# Nanobody variants against a bacterial glutaredoxin

Target, glutaredoxin from the Terrabacteria group: MDNLKLYVSTVCPFCKKVERFIKKNNIEGIEITNIDFNSDARDVLVEKGGKKQVPALDLGNKIMYESDDIIDFLGNRE

Starting nanobody (VHH): AVQLQASGGGFVQPGGSLRLSCAASGFTSSIYGMGWFRQAPGKEREFVSAITLSDGTPYYADSVKGRFTISRDNSKNTVYLQMNSLRAEDTATYYCAAYVRPRDSENNFQIYWGQGTQVTVSS

In silico complex, binder last:
């Protein structure tokens, strides 16, 4: 499995919570993309997840929303 | 229906000023923040500025710092963007955005964009 994608936005405290968790736990394989500056990423997020909503984790076949769910997923991945 | 109504665009010469406003209506959830994005022809839509409505914390893209000032009117769910020292590269359609917590989410923000208002800076 190649990198997972985490979609974030500039004005987003829940996104910062996920990013802090990733850094603190040295989690690898996560590509972080700020949709404020990347319209292609915004379009993919809406197409796959149906909502322009952040943070969102792209699992390849679906989008996982909710920062606490994302943190639980990343912390239990393996 | 949820609406973000942006206004105040226009044509100005370089060095000029414009003031954009955006009023939010129809939101049933609390609006956390409001801001502005812009899109020039052939370019991606990019972040310009945003402000947190609860405490007034402003955010600016590096390209506009010192020239643009965002402010809010808490009583009206309205934000203003004062654009000074305008340059040709500021020419774009400016879109108002709102960051809201959806009713079916505890830990996400949903981003709504309104229709744009055109800002043209040319000699």
């Amino acid at each position: 499995m190649d990198n997972l994608k985490l979609y974030v936005s500039t004005v987003c405290p829940f996104c910062k919570k996920v990013e802090r968790f990733i850094k603190k736990n040295n989690i690898e394989g996560i590509e972080i993309t700020n949709i404020d500056f990347n319209s292609d990423a915004r379009d993919v997020l809406v197409e796959k997840g149906g909502k322009k909503q952040v943070p969102a984790l792209d699992l390849g076949n679906k989008i996982m929303y909710e920062s606490d769910d994302i943190i639980d997923f990343l912390g239990n991945r393996e | 229906a949820v609406q973000l109504q942006a206004s105040g665009g226009g044509f100005v010469q370089p060095g000029g000023s414009l003031r954009l406003s955006c009023a939010a209506s129809g939101f049933t959830s609390s609006i956390y923040g409001m801001g502005w994005f812009r899109q020039a022809p052939g370019k991606e839509r990019e972040f310009v500025s945003a402000i947190t409505l609860s405490d007034g914390t402003p955010y600016y893209a590096d390209s506009v710092k010192g020239r643009f000032t965002i402010s809010r009117d808490n009583s009206k769910n309205t934000v203003y963007l004062q654009m000074n020292s305008l340059r040709a590269e500021d020419t774009a359609t400016y879109y108002c955005a709102a960051y809201v917590r959806p009713r079916d989410s505890e830990n996400n923000f949903q981003i709504y964009w309104g229709q744009g208002t055109q800002v043209t800076v040319s000699s």

The site on the target comprised a largely nonpolar stretch around V11, C12, P13 and F14, a helical region from I35 to D43, the K51–P55 loop, and the acidic E66–D68 segment. Numbering is sequential along each chain. All structures and effects on binding described here were computed, not measured.

1. S105N+I111R changed two CDR3 residues of the starting design, which could not be placed reliably on the target. The variant looked like a worse binder in the prediction and was dropped. Its placement was also uncertain, so contacts could not explain the decline, and neither replacement could be blamed alone.

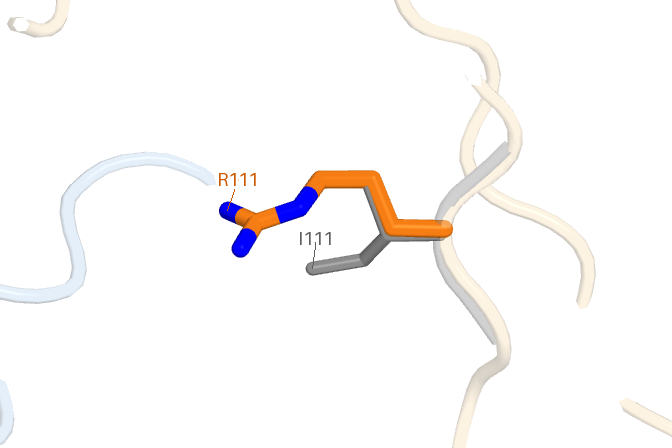
I111R is shown with the old binder laid onto the new pose, the old side chain gray and the new orange, and no target residue (blue in close-ups) near enough to draw. Dashes in these pictures mark polar contacts in a single prediction; the text goes by what most predictions agree on, which may be fewer bonds.

2. N107R replaced a CDR3 asparagine whose contacts were unknown. Predicted binding was about on par with the starting design, which was retained. The longer, positively charged side chain brought no well-defined binding geometry.

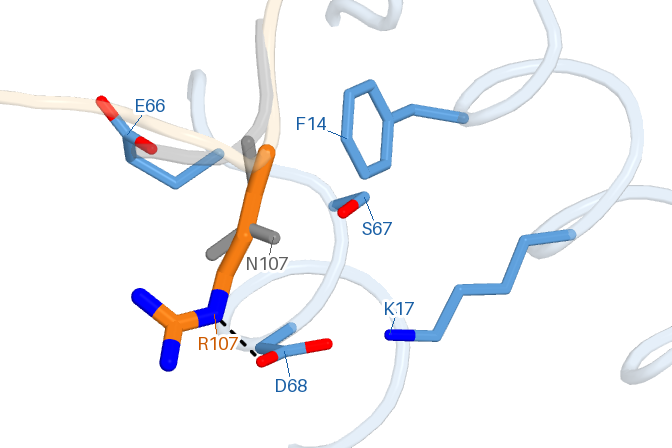
N107R is shown with target F14, K17, E66, S67 and D68.

3. Y99F removed the hydroxyl from a CDR3 tyrosine, again with no known partners. Computed affinity declined, and Y99 stayed. The hydroxyl may have been useful, but the complex remained too uncertain to show how.

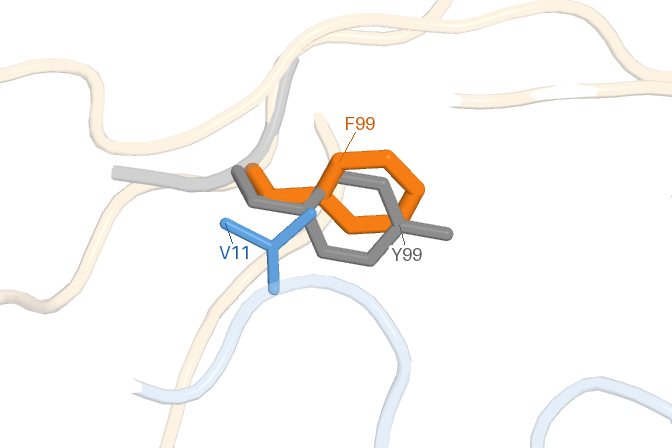
Y99F is shown near target V11, with the old binder laid onto the new pose.

4. N108S shortened another CDR3 asparagine with no assignable contacts. The replacement was expected to raise affinity, and the variant became the best design so far. The binder now had a credible placement, in which S108 lay against target Q53 and hydrogen-bonded to it and to the backbone of target E66. Serine presumably fitted between these two segments better than the amide had.

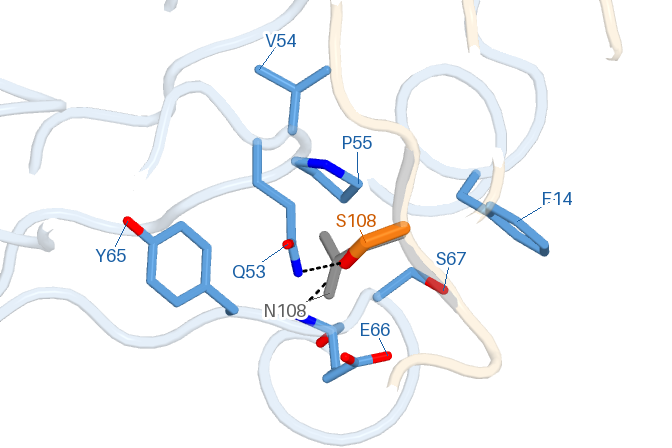
N108S is shown among target residues including Q53, V54, P55 and E66.

5. F109T replaced a CDR3 residue that rested its ring on target P13 and F14 and shared a backbone hydrogen bond with target V54. It amounted to a large predicted upgrade and was carried forward. T109 kept the backbone bond and packed against target C12. Binder Y99 gained packing and a hydrogen bond with target D36, and binder P102 met target Q53, while binder Y32 left target V11 and binder F47 lost a backbone bond with D36. The smaller side chain probably let the loop settle more favorably.

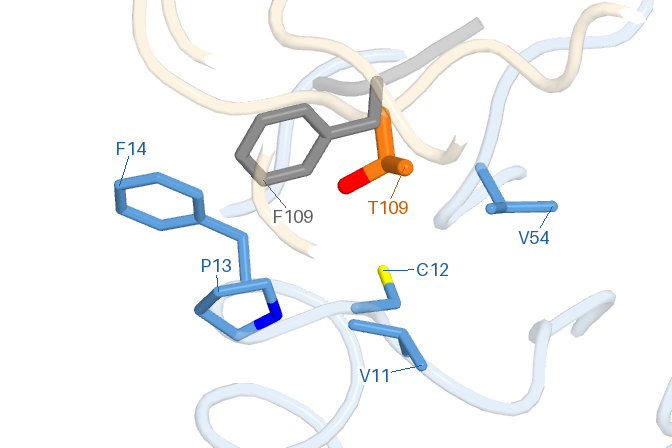
F109T is shown with target V11, C12, P13, F14 and V54.

6. Q110E put a negative charge on a CDR3 residue that only grazed target K52 and Q53. The modelled variant looked neither better nor worse than the best design so far and was not kept. E110 merely brushed K52, apparently too loosely for the opposite charges to help.

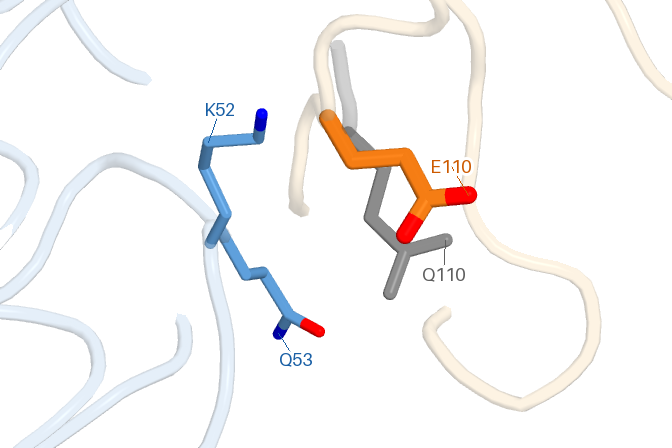
Q110E is shown beside target K52 and Q53.

7. A50V+Y99S changed a CDR2 alanine in faint contact with target V11 and the tyrosine that packed against target V11 and D36 and hydrogen-bonded to D36. Predicted binding was inferior to that of the best design so far, and both were discarded. V50 reached target T10 and V11, but S99 lost D36 and scarcely met V11. Binder F47 also left T10, and binder E44 approached the like-charged target D43. Losing the tyrosine was a plausible cause, consistent with Y99F, although V50 may have contributed.

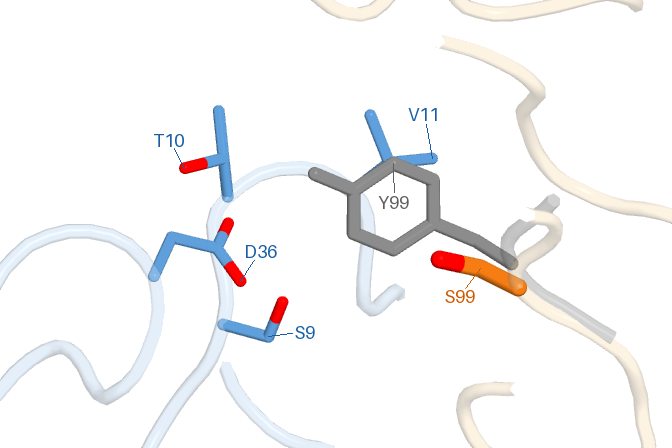
Y99S is shown with target S9, T10, V11 and D36.

8. I111Y enlarged a CDR3 residue that lay against target I35 and K52. Computed affinity declined sharply, so I111 stayed. Y111 kept both contacts and added a hydrogen bond to target D36, which left the loss unexplained. One possibility was that the ring was too bulky for this space.

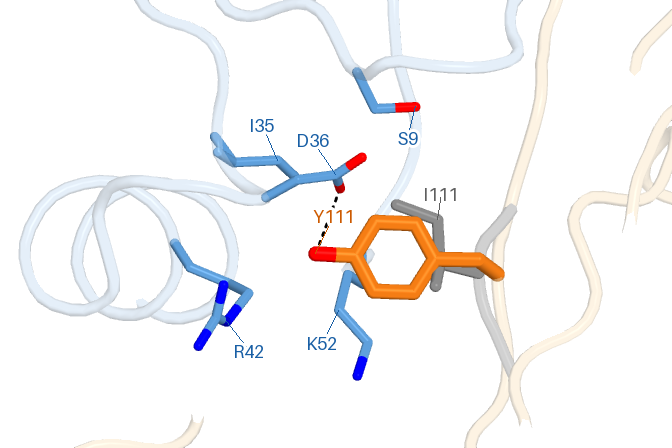
I111Y is shown with target S9, I35, D36, R42 and K52.

9. P102R replaced a CDR3 proline resting on target Q53. It was expected to lower affinity and was dropped. R102 still packed against Q53 and hydrogen-bonded to it, but came close to the positive target K51, and binder N107 lost its backbone pairing with target S67. Charge repulsion, or loss of the proline's restraint on the loop, probably outweighed the new bond.

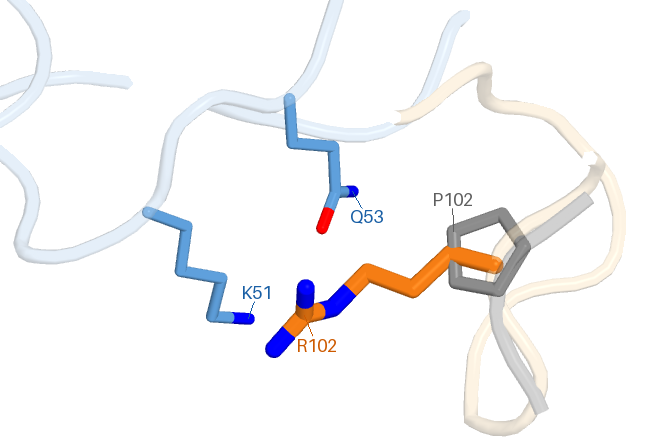
P102R is shown beside target K51 and Q53.

10. E106L removed the charge from a CDR3 residue that only skimmed target F14 and E66. It counted as neutral for predicted binding and was not adopted. L106 was just as peripheral, although binder N107 gained a hydrogen bond to target D68. Neither side chain seemed engaged enough to matter.

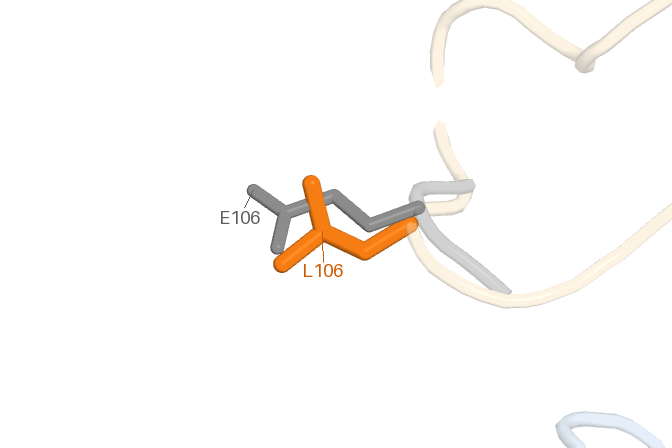
E106L is shown with no target residue near enough to draw.

11. Y32L replaced a CDR1 tyrosine lying against target P13. The variant looked like a better binder in the model and became the best design so far. L32 kept the P13 contact, binder R101 came to rest on target F14, and binder P102 left target Q53. A smaller aliphatic group may have covered the proline while letting CDR3 reach F14.

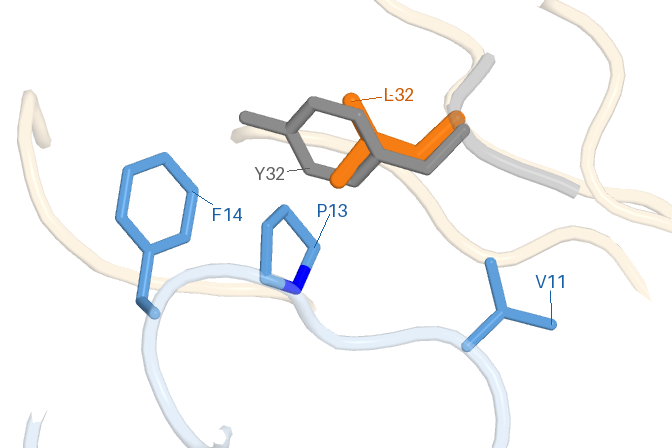
Y32L is shown with target V11, P13 and F14.

12. S108L replaced the serine that now hydrogen-bonded to target Q53 and E66 and packed against Q53. Predicted binding was on par with the best design so far, and S108 stayed. L108 packed against both residues without those bonds. Binder S105 lost its bond to E66, binder N107 shifted its packing from target E66 and S67 to F14, and binder W113 met target K52. The added packing apparently offset the lost polar contacts.

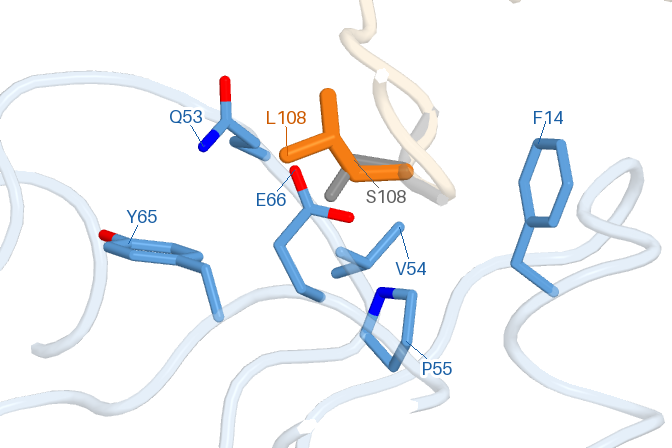
S108L is shown among target residues including F14, Q53, Y65 and E66.

13. S105F+E106I replaced a serine hydrogen-bonded to target E66 and the glutamate at the fringe of target F14 and E66. Computed affinity improved, and both were carried forward. F105 lay across target K51, Q53 and E66, while I106 made a backbone hydrogen bond to E66. A ring covering the carbon portions of those long polar side chains was a plausible reason, given the neutral E106L, but neither replacement was tested alone.

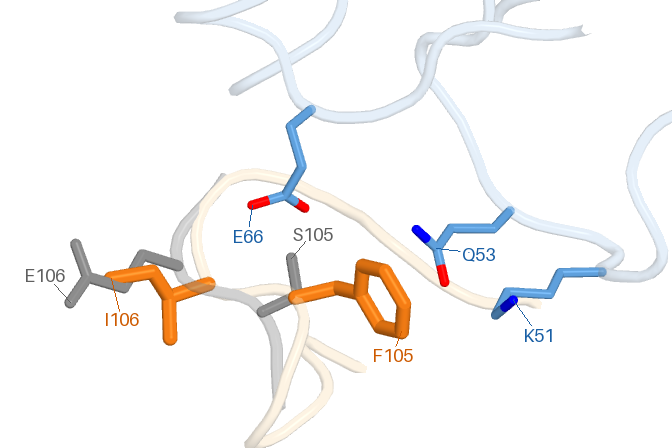
S105F+E106I is shown with target K51, Q53 and E66.

14. I106N+S108V changed the isoleucine whose backbone bonded to target E66 and the serine linking target Q53 and E66. The pair was expected to lower affinity greatly and was discarded. N106 hardly reached E66, and V108 offered packing alone. Binder F105 also came off target K51 and Q53, and binder N107 traded a backbone bond to E66 for a bond to target D68. Because leucine had been tolerated at 108, a wider disturbance of the loop seemed likelier than loss of the hydroxyl alone.

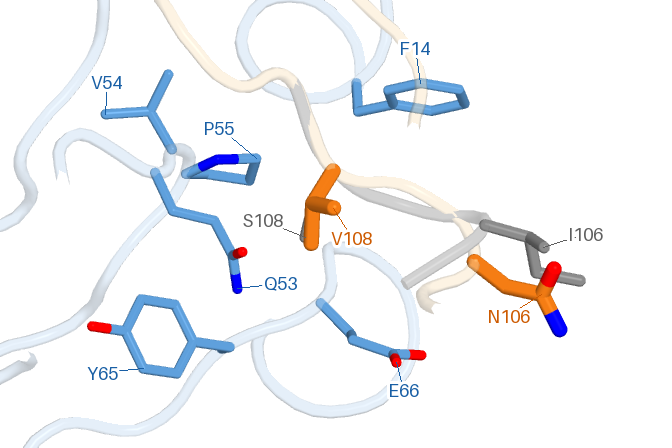
I106N+S108V is shown among target residues including Q53, V54, Y65 and E66.

15. R101Y replaced the CDR3 arginine resting on target F14. It was a large predicted downgrade, and R101 stayed. Y101 still met F14, while binder N107 moved its packing from target E66 to F14 and bonded to target D68. These contacts did not explain so large a loss, though arginine's charge or flexibility may have mattered.

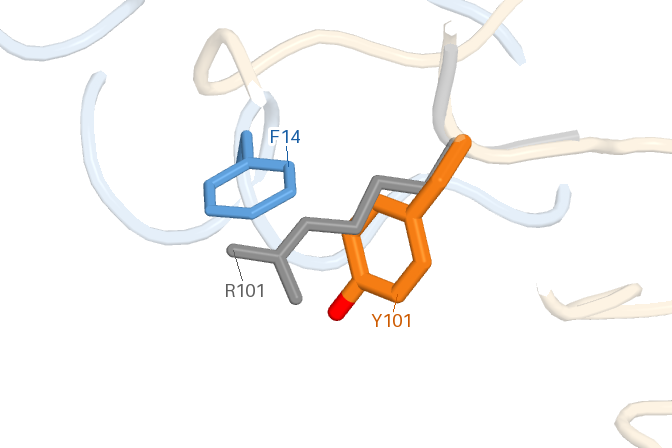
R101Y is shown beside target F14.

16. R101I+N107L changed the same arginine on target F14 and an asparagine that packed along target E66, S67 and D68, with backbone bonds to the first two. The modelled variant looked like a far worse binder and was dropped. I101 retained F14, and L107 kept the backbone bonds while packing against F14 and D68. The result fitted a preference for arginine at 101, but a leucine beside acidic residues could also have been costly.

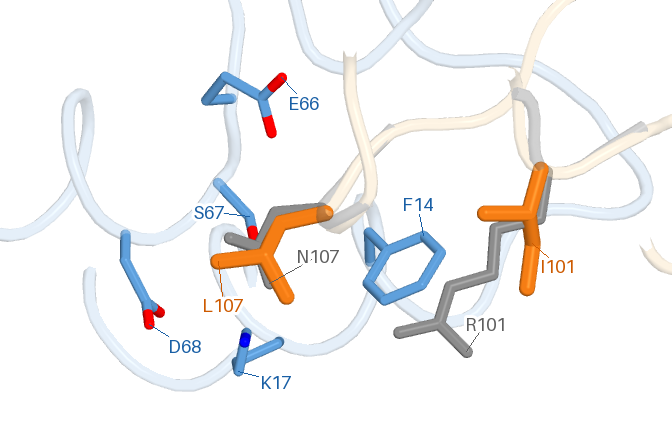
R101I+N107L is shown with target F14, K17, E66, S67 and D68.

17. F105E+S108L replaced the ring spanning target K51, Q53 and E66 and the serine bonded to Q53 and E66. Predicted binding was inferior to that of the best design so far, and the pair was not kept. E105 made no lasting contact, L108 packed only against Q53, and binder I106 and N107 each lost a backbone bond, to target E66 and S67 respectively. Since S108L had been neutral, F105E was the likelier cause, although that earlier test preceded S105F+E106I.

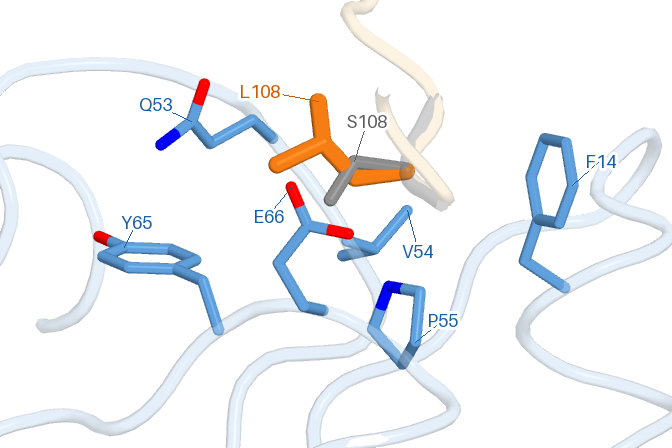
S108L is shown with target F14, Q53, V54, P55, Y65 and E66.

The best design overall carried Y32L+S105F+E106I+N108S+F109T. It was predicted to bind far better than the start, with a confidently modelled interface.

Final sequence: AVQLQASGGGFVQPGGSLRLSCAASGFTSSILGMGWFRQAPGKEREFVSAITLSDGTPYYADSVKGRFTISRDNSKNTVYLQMNSLRAEDTATYYCAAYVRPRDFINSTQIYWGQGTQVTVSS

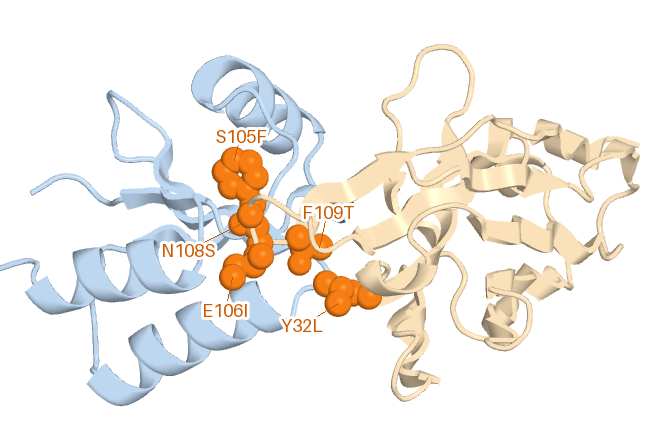
The whole final complex is shown with the target pale blue, the binder pale orange and side chains that differ from the start as orange spheres.

The predictions favored an interface carried by CDR3, with the backbones of binder 107, 109 and 111 paired to target S67, V54 and K52. Along that stretch they preferred a compact threonine at 109 against target C12 and isoleucine over tyrosine at 111. Serine suited 108, between target Q53 and E66, though leucine matched it in one setting. They also favored phenylalanine at 105 together with isoleucine at 106, arginine at 101 on target F14, tyrosine at 99 bonded to target D36, and leucine at 32 on target P13. Binder F37, F47, Y59 and W113 added aromatic packing but were never varied.

Predicted binding suffered with aromatic rings at binder 101, 109 or 111, arginine at 102 near target K51, and loss of the hydroxyl-bearing ring at 99. Valine at 50 or 108, asparagine or glutamate at 105, asparagine at 106 and leucine at 107 were suspect only as members of pairs. Altering the charge at the lightly engaged positions 106 and 110 brought no predicted gain on its own.